# Side-chain preferences of a minibinder against a Curtobacterium HK97 gp10 family phage protein

The target is an HK97 gp10 family phage protein from Curtobacterium.

Target sequence: MAGSGRISVFASKDLRTLLGLLKQVPKDIQKNVRAYTKADAQPIWQSEVQSRVQSRLDQRVLGNTARVRVSNQNVLLESARIGKSLQHGVKPSQLSGGVEFGANRDERMTYMTTSKRGKRYAATRHTKRQLPSRNTNGRIIFPSSRKSVPRLASLWYQTSMRTLLDAFDKAK

Starting binder sequence: SSAIYLLLAAEEAYKFGSNEIIRQVARKYEAAPDDKDPDSRKVKEVLEKAAKGGDPEIIYLLGLIYAQ

Structure prediction before any mutation:
């Protein structure tokens, strides 16, 4: 799946030991950790992505499709994996690479096409003018993830600890 | 026993360096110590290690724990 935009928050040794901790607790506690982490993390991720959206195309492809997925092993930052089709049935996943990294907008391509009456002819067009200018570092998702990952790792840790301390209180 | 949850939180918070979580552990431990429970004894050991970092509330709570 090209241009998936899946970025793991799992970036440090301390978060790996947190993963081992979560395996030791009952499933209902694990479920609570996932639910609470998603509830708090998704607005943060979505807000960070939205702060970098500039165009309607950015919004449709990356902004409206920003999601957090939480498992027992990961917090994943996603965009363009699921979303409403754009014009002509194009899916966000098909455009995410171009929207994130841009294109050479002045590129012209010559290709064979067919007139309304069926005659074949050669056409020369700017086929990439709807995309932003080239940015090999990424415009939206990669900068958003760099800012979000440390904050969301901390959130995941604190949510896990709070849930565990609550479980202690309930067991008393 | 419920002390396992407190111990897991304490060990992870010590590794992470979170004095805020350690303070919460110390407050809960002080309210219900159990020297006969191995997990509870391990919680006290973690608190003792964490106190070496100099946090005044952890040191104070450990003093209350010893006074019992």
């Amino acid at each position: 799946m090209a241009g998936s935009g899946r970025i793991s928050v799992f970036a440090s040794k301390d978060l790996r030991t947190l993963l081992g901790l979560l395996k030791q607790v009952p499933k209902d506690i694990q479920k609570n950790v996932r639910a609470y982490t998603k509830a708090d993390a998704q607005p943060i991720w979505q807000s960070e992505v939205q702060s970098r959206v500039q165009s309607r195309l950015d919004q449709r492809v990356l902004g409206n499709t920003a999601r957090v997925r939480v498992s027992n092993q990961n917090v994943l930052l996603e965009s363009a994996r699921i979303g409403k089709s754009l014009q002509h049935g194009v899916k966000p996943s098909q455009l995410s690479g171009g929207v994130e990294f841009g294109a050479n907008r002045d590129e012209r391509m010559t290709y064979m096409t067919t007139s309304k009456r069926g005659k074949r002819y050669a056409a020369t067009r700017h086929t990439k003018r709807q995309l932003p200018s080239r940015n090999t570092n990424g415009r939206i998702i990669f900068p958003s993830s760099r800012k979000s990952v440390p904050r969301l790792a901390s959130l995941w840790y604190q949510t896990s600890m709070r849930t565990l301390l609550d479980a202690f209180d309930k067991a008393k | 026993s419920s002390a396992i949850y407190l111990l897991l939180a304490a060990e992870e918070a010590y590794k992470f360096g979170s004095n805020e979580i350690i303070r919460q552990v110390a407050r809960k431990y002080e309210a219900a110590p159990d020297d006969k429970d191995p997990d509870s004894r391990k919680v006290k050991e973690v608190l003792e290690k964490a106190a070496k970092g100099g946090d005044p509330e952890i040191i104070y709570l450990l003093g209350l724990i010893y006074a019992q």

Every structure and binding outcome described here comes from prediction rather than measurement.

## The two binder helices and their adjoining loops

The predicted outcome of p.Tyr5Leu with p.Gln24Lys is a loss of binding relative to the starting binder, which serves as the first baseline. In binder helix 1, Tyr5 lies against target Pro26, Ile29, Leu164, Ala167 and Phe168, while Gln24 in helix 2 meets target Leu165. The edited binder cannot be placed reliably. Leucine may cover this broad nonpolar patch less well than an aromatic ring, but either edit could be responsible.

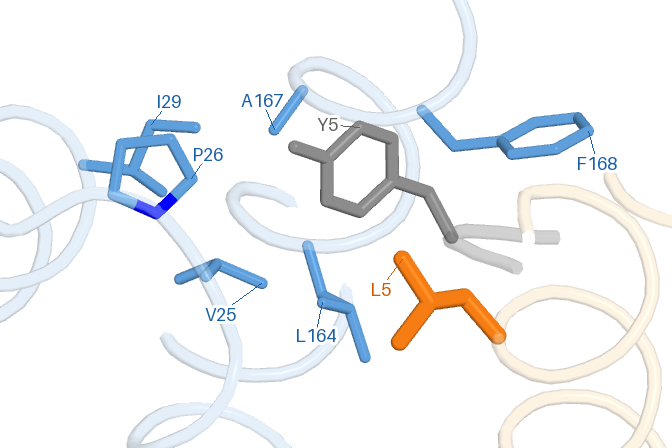
The p.Tyr5Leu edit, with the old side chain in gray, the new one in orange and target residues, including Pro26, Ile29 and Phe168, in blue. Only one of the repeated predictions is pictured each time, with dashes for its possible hydrogen bonds; the description keeps to bonds found in a majority of the models.

With p.Lys15Leu, predicted affinity stays about level. Neither side chain at this helix 1 position keeps a steady hold on the target, which probably explains why removing the charge matters little. The baseline is unchanged.

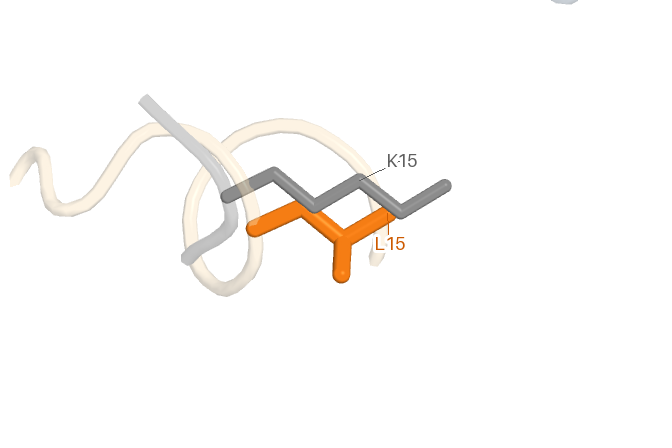
The p.Lys15Leu edit, with no target residue near enough to be drawn.

The design combining p.Lys28Glu and p.Ala32Leu is predicted to perform worse than the baseline. Binder Lys28, in helix 2, rests on target Leu165 and Phe168 and forms a salt bridge with Asp169, whereas the binder's loop residue Ala32 only grazes target Lys172. The design yields no dependable bound arrangement. Repulsion between the new glutamate and target Asp169 is plausible, although the loop edit may also contribute.

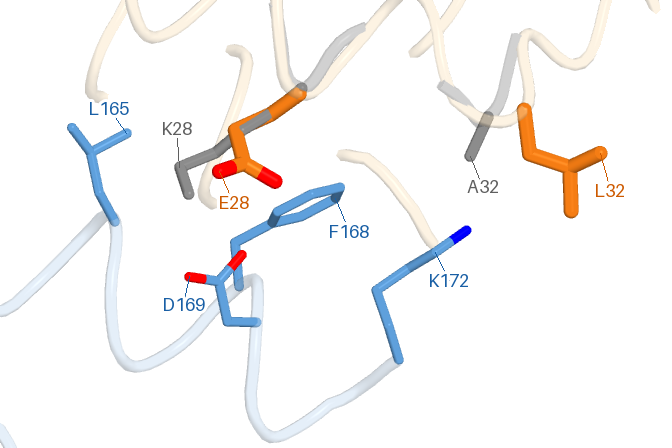
The p.Lys28Glu and p.Ala32Leu edits, laid onto the baseline pose beside target Leu165, Phe168, Asp169 and Lys172.

For predicted binding, p.Leu8Val with p.Ser18Asp is strongly beneficial. In binder helix 1, Leu8 touches target Leu21 and Gln24; valine keeps Leu21 and exchanges Gln24 for the nonpolar Leu164. In the binder loop, Ser18 scarcely reaches target Tyr157, whereas aspartate lies against it and forms a hydrogen bond. Binder Ile4 also picks up target Gln24. A better seated helix, a polar anchor or both may explain the gain, and both edits enter the baseline.

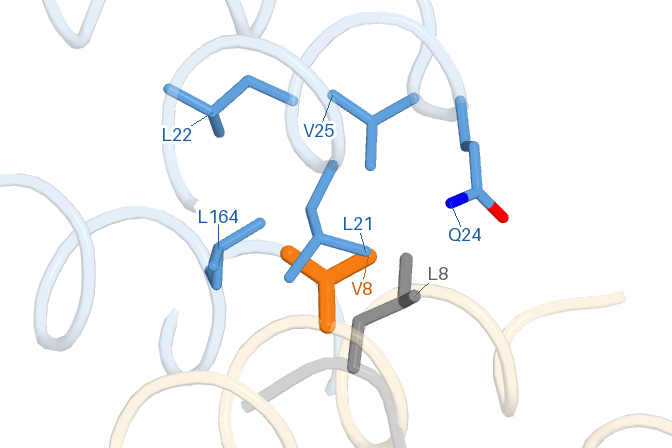
The p.Leu8Val edit among target Leu21, Leu22, Gln24, Val25 and Leu164.

The modelled outcome of p.Gln24Met is no real change in binding. Glutamine and methionine at this helix 2 position both lean on target Leu165, so the more hydrophobic side chain finds no new partner. The binder keeps Gln24.

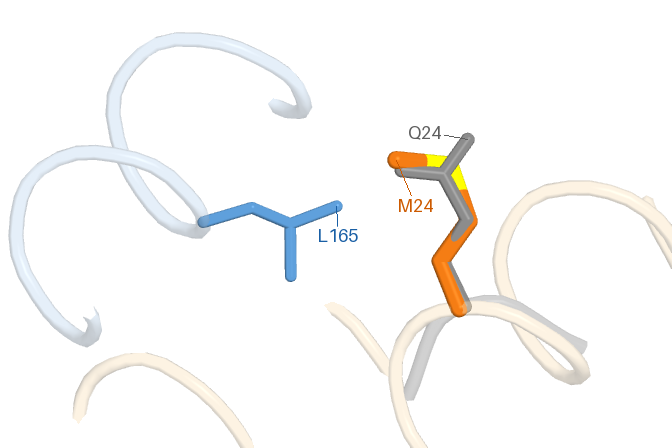
The p.Gln24Met edit beside target Leu165.

## The contact face of helix 1

With p.Glu12Gly, predicted affinity rises. Binder Glu12 hydrogen-bonds to the backbone of target Leu18 and sits against Leu18, Tyr157 and Met161. Glycine only brushes the target, but binder Val8 now reaches target Leu22 and Val25. Removing a charged group from largely nonpolar surroundings may let the helix settle more closely, outweighing the lost hydrogen bond and glycine's low helix propensity. The edit is carried forward.

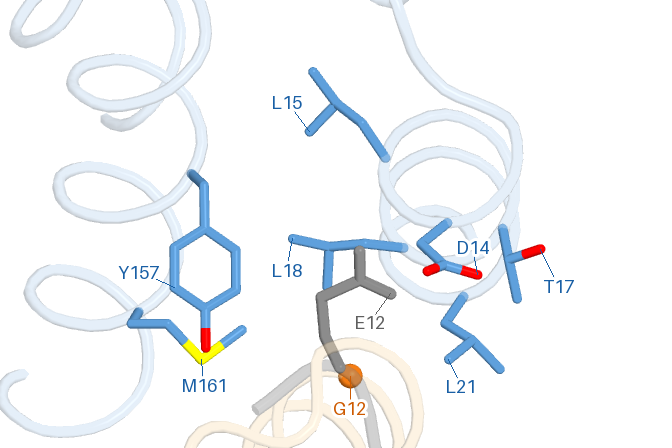
The p.Glu12Gly edit, with target residues including Leu18, Leu21, Tyr157 and Met161.

Against the target, the p.Ala9Tyr design is expected to perform far worse than the baseline. The methyl group of binder Ala9 sits against target Leu164, and with tyrosine there the complex has no reliable geometry. The likely reason is that a large ring cannot fit where the helices approach closely.

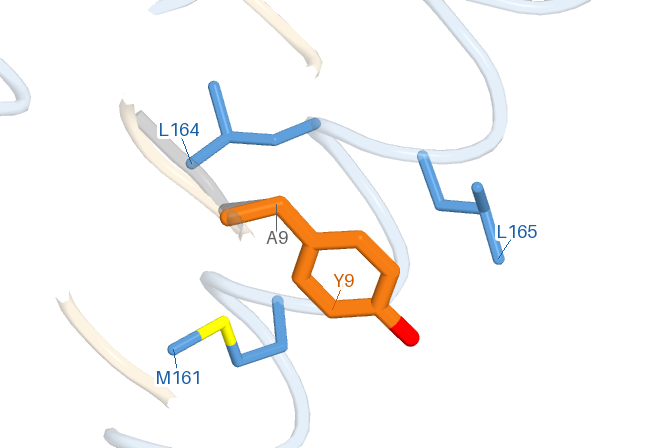
The p.Ala9Tyr edit facing target Met161, Leu164 and Leu165.

For computed binding, p.Ile4Lys is essentially neutral. Binder Ile4 rests against target Gln24, and lysine replaces that contact with a hydrogen bond to the same residue. The two interactions appear to be of similar worth, and Ile4 stays.

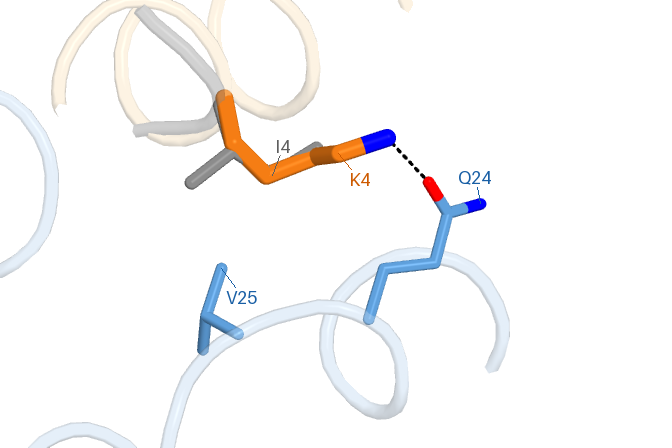
The p.Ile4Lys edit near target Gln24 and Val25.

The predicted outcome of p.Ser2Ile with p.Lys15Leu is a gain in binding. Near the start of the helix, isoleucine keeps serine's contacts with target Phe168 and Ala171 and adds Lys172. Binder Lys15 touches target Thr17 in this baseline, and leucine reaches both Thr17 and Asp14; neighbouring binder Phe16 gains target Leu18. Extra nonpolar surface at either end of the helix could account for the gain. The earlier neutral result for p.Lys15Leu does not settle the credit, because that position then had no steady target contact. Both edits join the baseline.

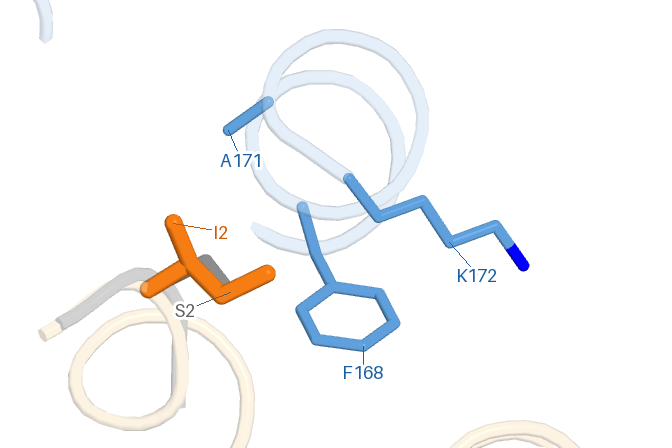
The p.Ser2Ile edit beside target Phe168, Ala171 and Lys172.

## The nonpolar centre and its polar rim

With p.Val8Ile and p.Gln24Tyr, predicted affinity falls sharply. In binder helix 1, Ile8 retains target Leu21, Leu22 and Leu164 but loses Val25. In helix 2, Tyr24 stays on target Leu165 and adds a hydrogen bond to Asp169. Other contacts shift, with binder Ala9, Leu15 and Phe16 losing target Leu164, Thr17 and Asp14, respectively, although Leu15 and Phe16 find new partners. Added bulk at either edited site may displace helix 1, and neither edit is kept.

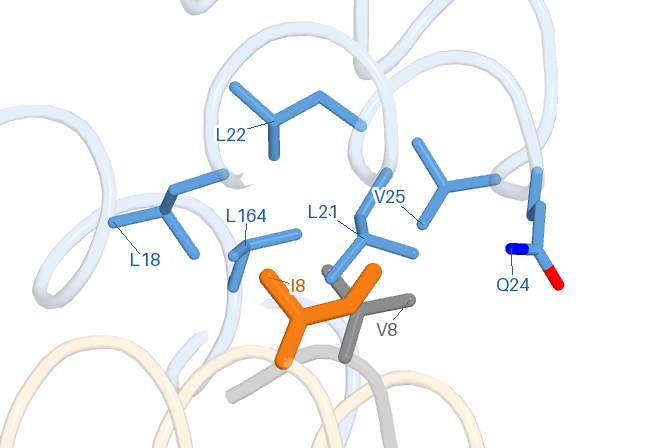
The p.Val8Ile edit, with target residues including Leu21, Leu22, Val25 and Leu164.

The design carrying p.Leu15Phe and p.Ile21Val is predicted to perform worse than the baseline. Binder position 15, in helix 1, still meets target Asp14 and Thr17, and position 21, in helix 2, still meets target Met161. These unchanged contacts do not explain the decline.

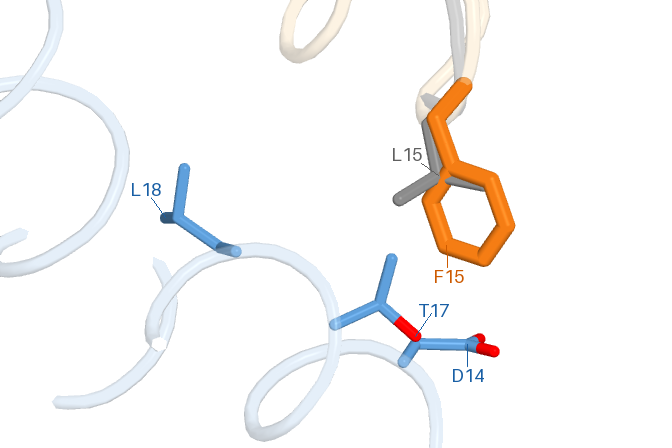
The p.Leu15Phe edit near target Asp14, Thr17 and Leu18.

For modelled binding, p.Leu15Gly with p.Asp18Thr is strongly detrimental. The edits remove the helix 1 leucine that covers target Asp14 and Thr17 and the loop aspartate that hydrogen-bonds to target Tyr157. No trustworthy placement of the binder results. Lost packing, a more flexible helix end and loss of the polar anchor are all possible causes.

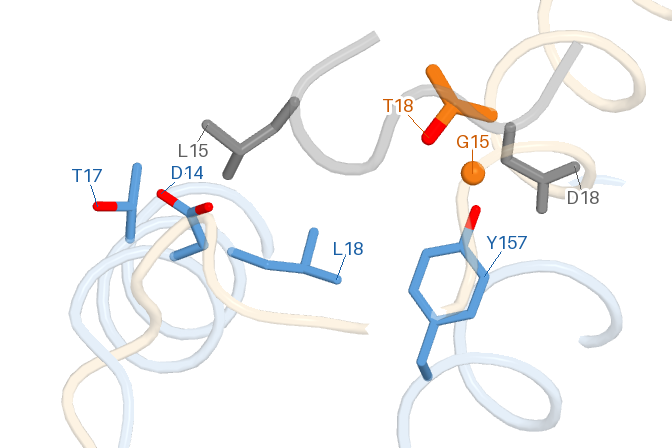
The p.Leu15Gly and p.Asp18Thr edits, laid onto the baseline pose beside target Asp14, Thr17, Leu18 and Tyr157.

The computed outcome of p.Phe16Ala with p.Lys28Ser is a loss of binding. In binder helix 1, Phe16 spans target Asp14, Leu15, Leu18 and Tyr157, of which alanine keeps only Tyr157. In helix 2, serine retains target Phe168 but gives up Leu165 and the salt bridge to Asp169. Both shorter side chains shed contacts, so either may underlie the loss.

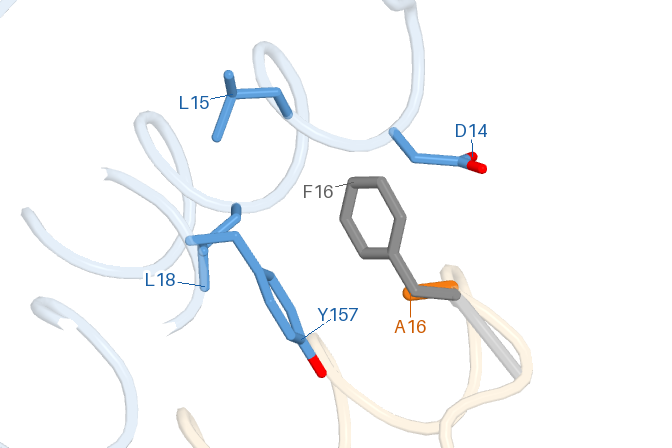
The p.Phe16Ala edit among target Asp14, Leu15, Leu18 and Tyr157.

With p.Val8Thr and p.Gln24Trp, predicted affinity goes down. In binder helix 1, threonine preserves valine's contacts and adds a hydrogen bond to the target's Gln24. In helix 2, tryptophan touches target Leu165, just as glutamine does. The cost may come from placing a hydroxyl among nonpolar residues or from accommodating the bulky indole, but the contacts alone show no cause.

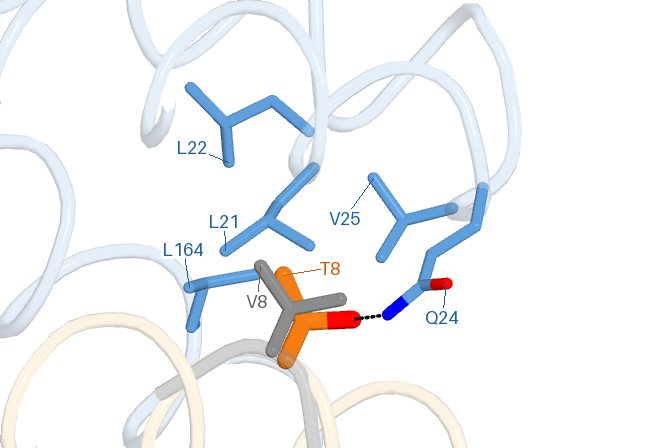
The p.Val8Thr edit among target Leu21, Leu22, Gln24, Val25 and Leu164.

## The surface around target Phe168

The design with p.Ile4Asn and p.Tyr5Trp is expected to perform on par with the baseline. In binder helix 1, Asn4 only skims target Gln24 and Val25, where isoleucine rests on Gln24. Binder Trp5 covers most of tyrosine's patch, including target Phe168, and trades Leu164 for Ala171. This suggests that another large aromatic residue can serve here, although the edits could offset each other. Neither is adopted.

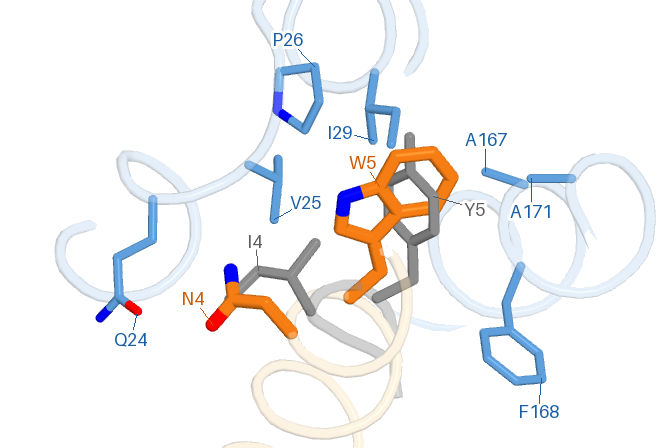
The p.Ile4Asn and p.Tyr5Trp edits, with target residues including Gln24, Pro26, Ile29, Phe168 and Ala171.

For predicted binding, p.Leu15Lys with p.Lys28Tyr is highly detrimental. In binder helix 1, Lys15 forms a salt bridge with target Asp14 but loses Thr17. In helix 2, Tyr28 keeps target Leu165 and Phe168 and extends over Asp169 and Lys172, with a hydrogen bond replacing the salt bridge to Asp169. Binder Tyr5 also loses target Leu164. The new contacts apparently fail to repay the loss of leucine packing, the original charge pair or both, and the baseline stands.

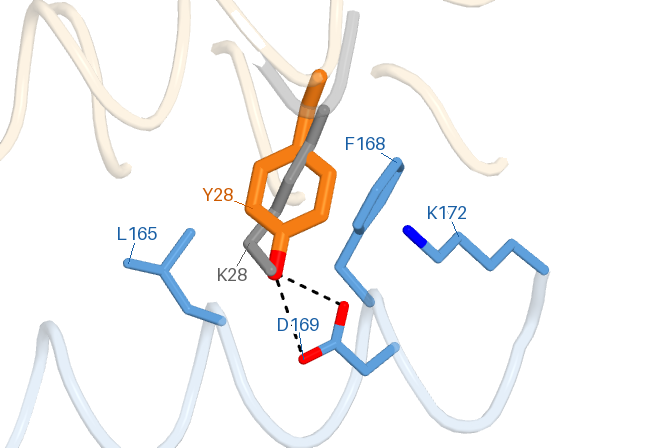
The p.Lys28Tyr edit beside target Leu165, Phe168, Asp169 and Lys172.

## The interface as a whole

The best design carries p.Ser2Ile, p.Leu8Val, p.Glu12Gly, p.Lys15Leu and p.Ser18Asp. Its interface is modelled with confidence, and it is predicted to bind far better than the starting binder.

Final binder sequence: SIAIYLLVAAEGAYLFGDNEIIRQVARKYEAAPDDKDPDSRKVKEVLEKAAKGGDPEIIYLLGLIYAQ

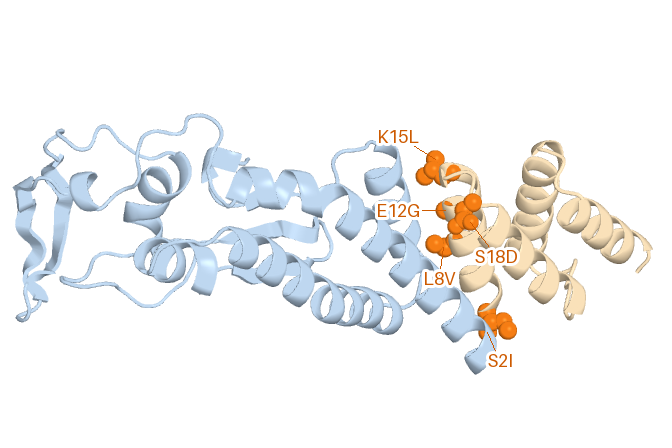
The final complex, with the target in pale blue, the binder in pale orange and side chains that differ from the start as orange spheres.

The predictions favor a largely nonpolar binder helix 1 with large side chains toward its ends and small ones between. Aromatic residues at binder positions 5 and 16 cover the patches around target Phe168 and Tyr157, supported by binder Ile2 and Leu15. The middle suits valine at position 8, alanine at 9 and glycine at 12. Beyond this helix, binder Ile21 meets target Met161, Asp18 hydrogen-bonds to target Tyr157, and Lys28 pairs with target Asp169. Binder positions 4 and 24 tolerate lysine and methionine, respectively, without predicted benefit.

The clearest things to avoid, each supported by a single edit, are a bulky ring at binder position 9 and glutamate at 12. Paired edits argue less directly against shrinking the aromatic residues, replacing Val8, Leu15, Asp18 or Lys28, and placing a large ring at 24. An added hydrogen bond or salt bridge does not by itself ensure better predicted binding.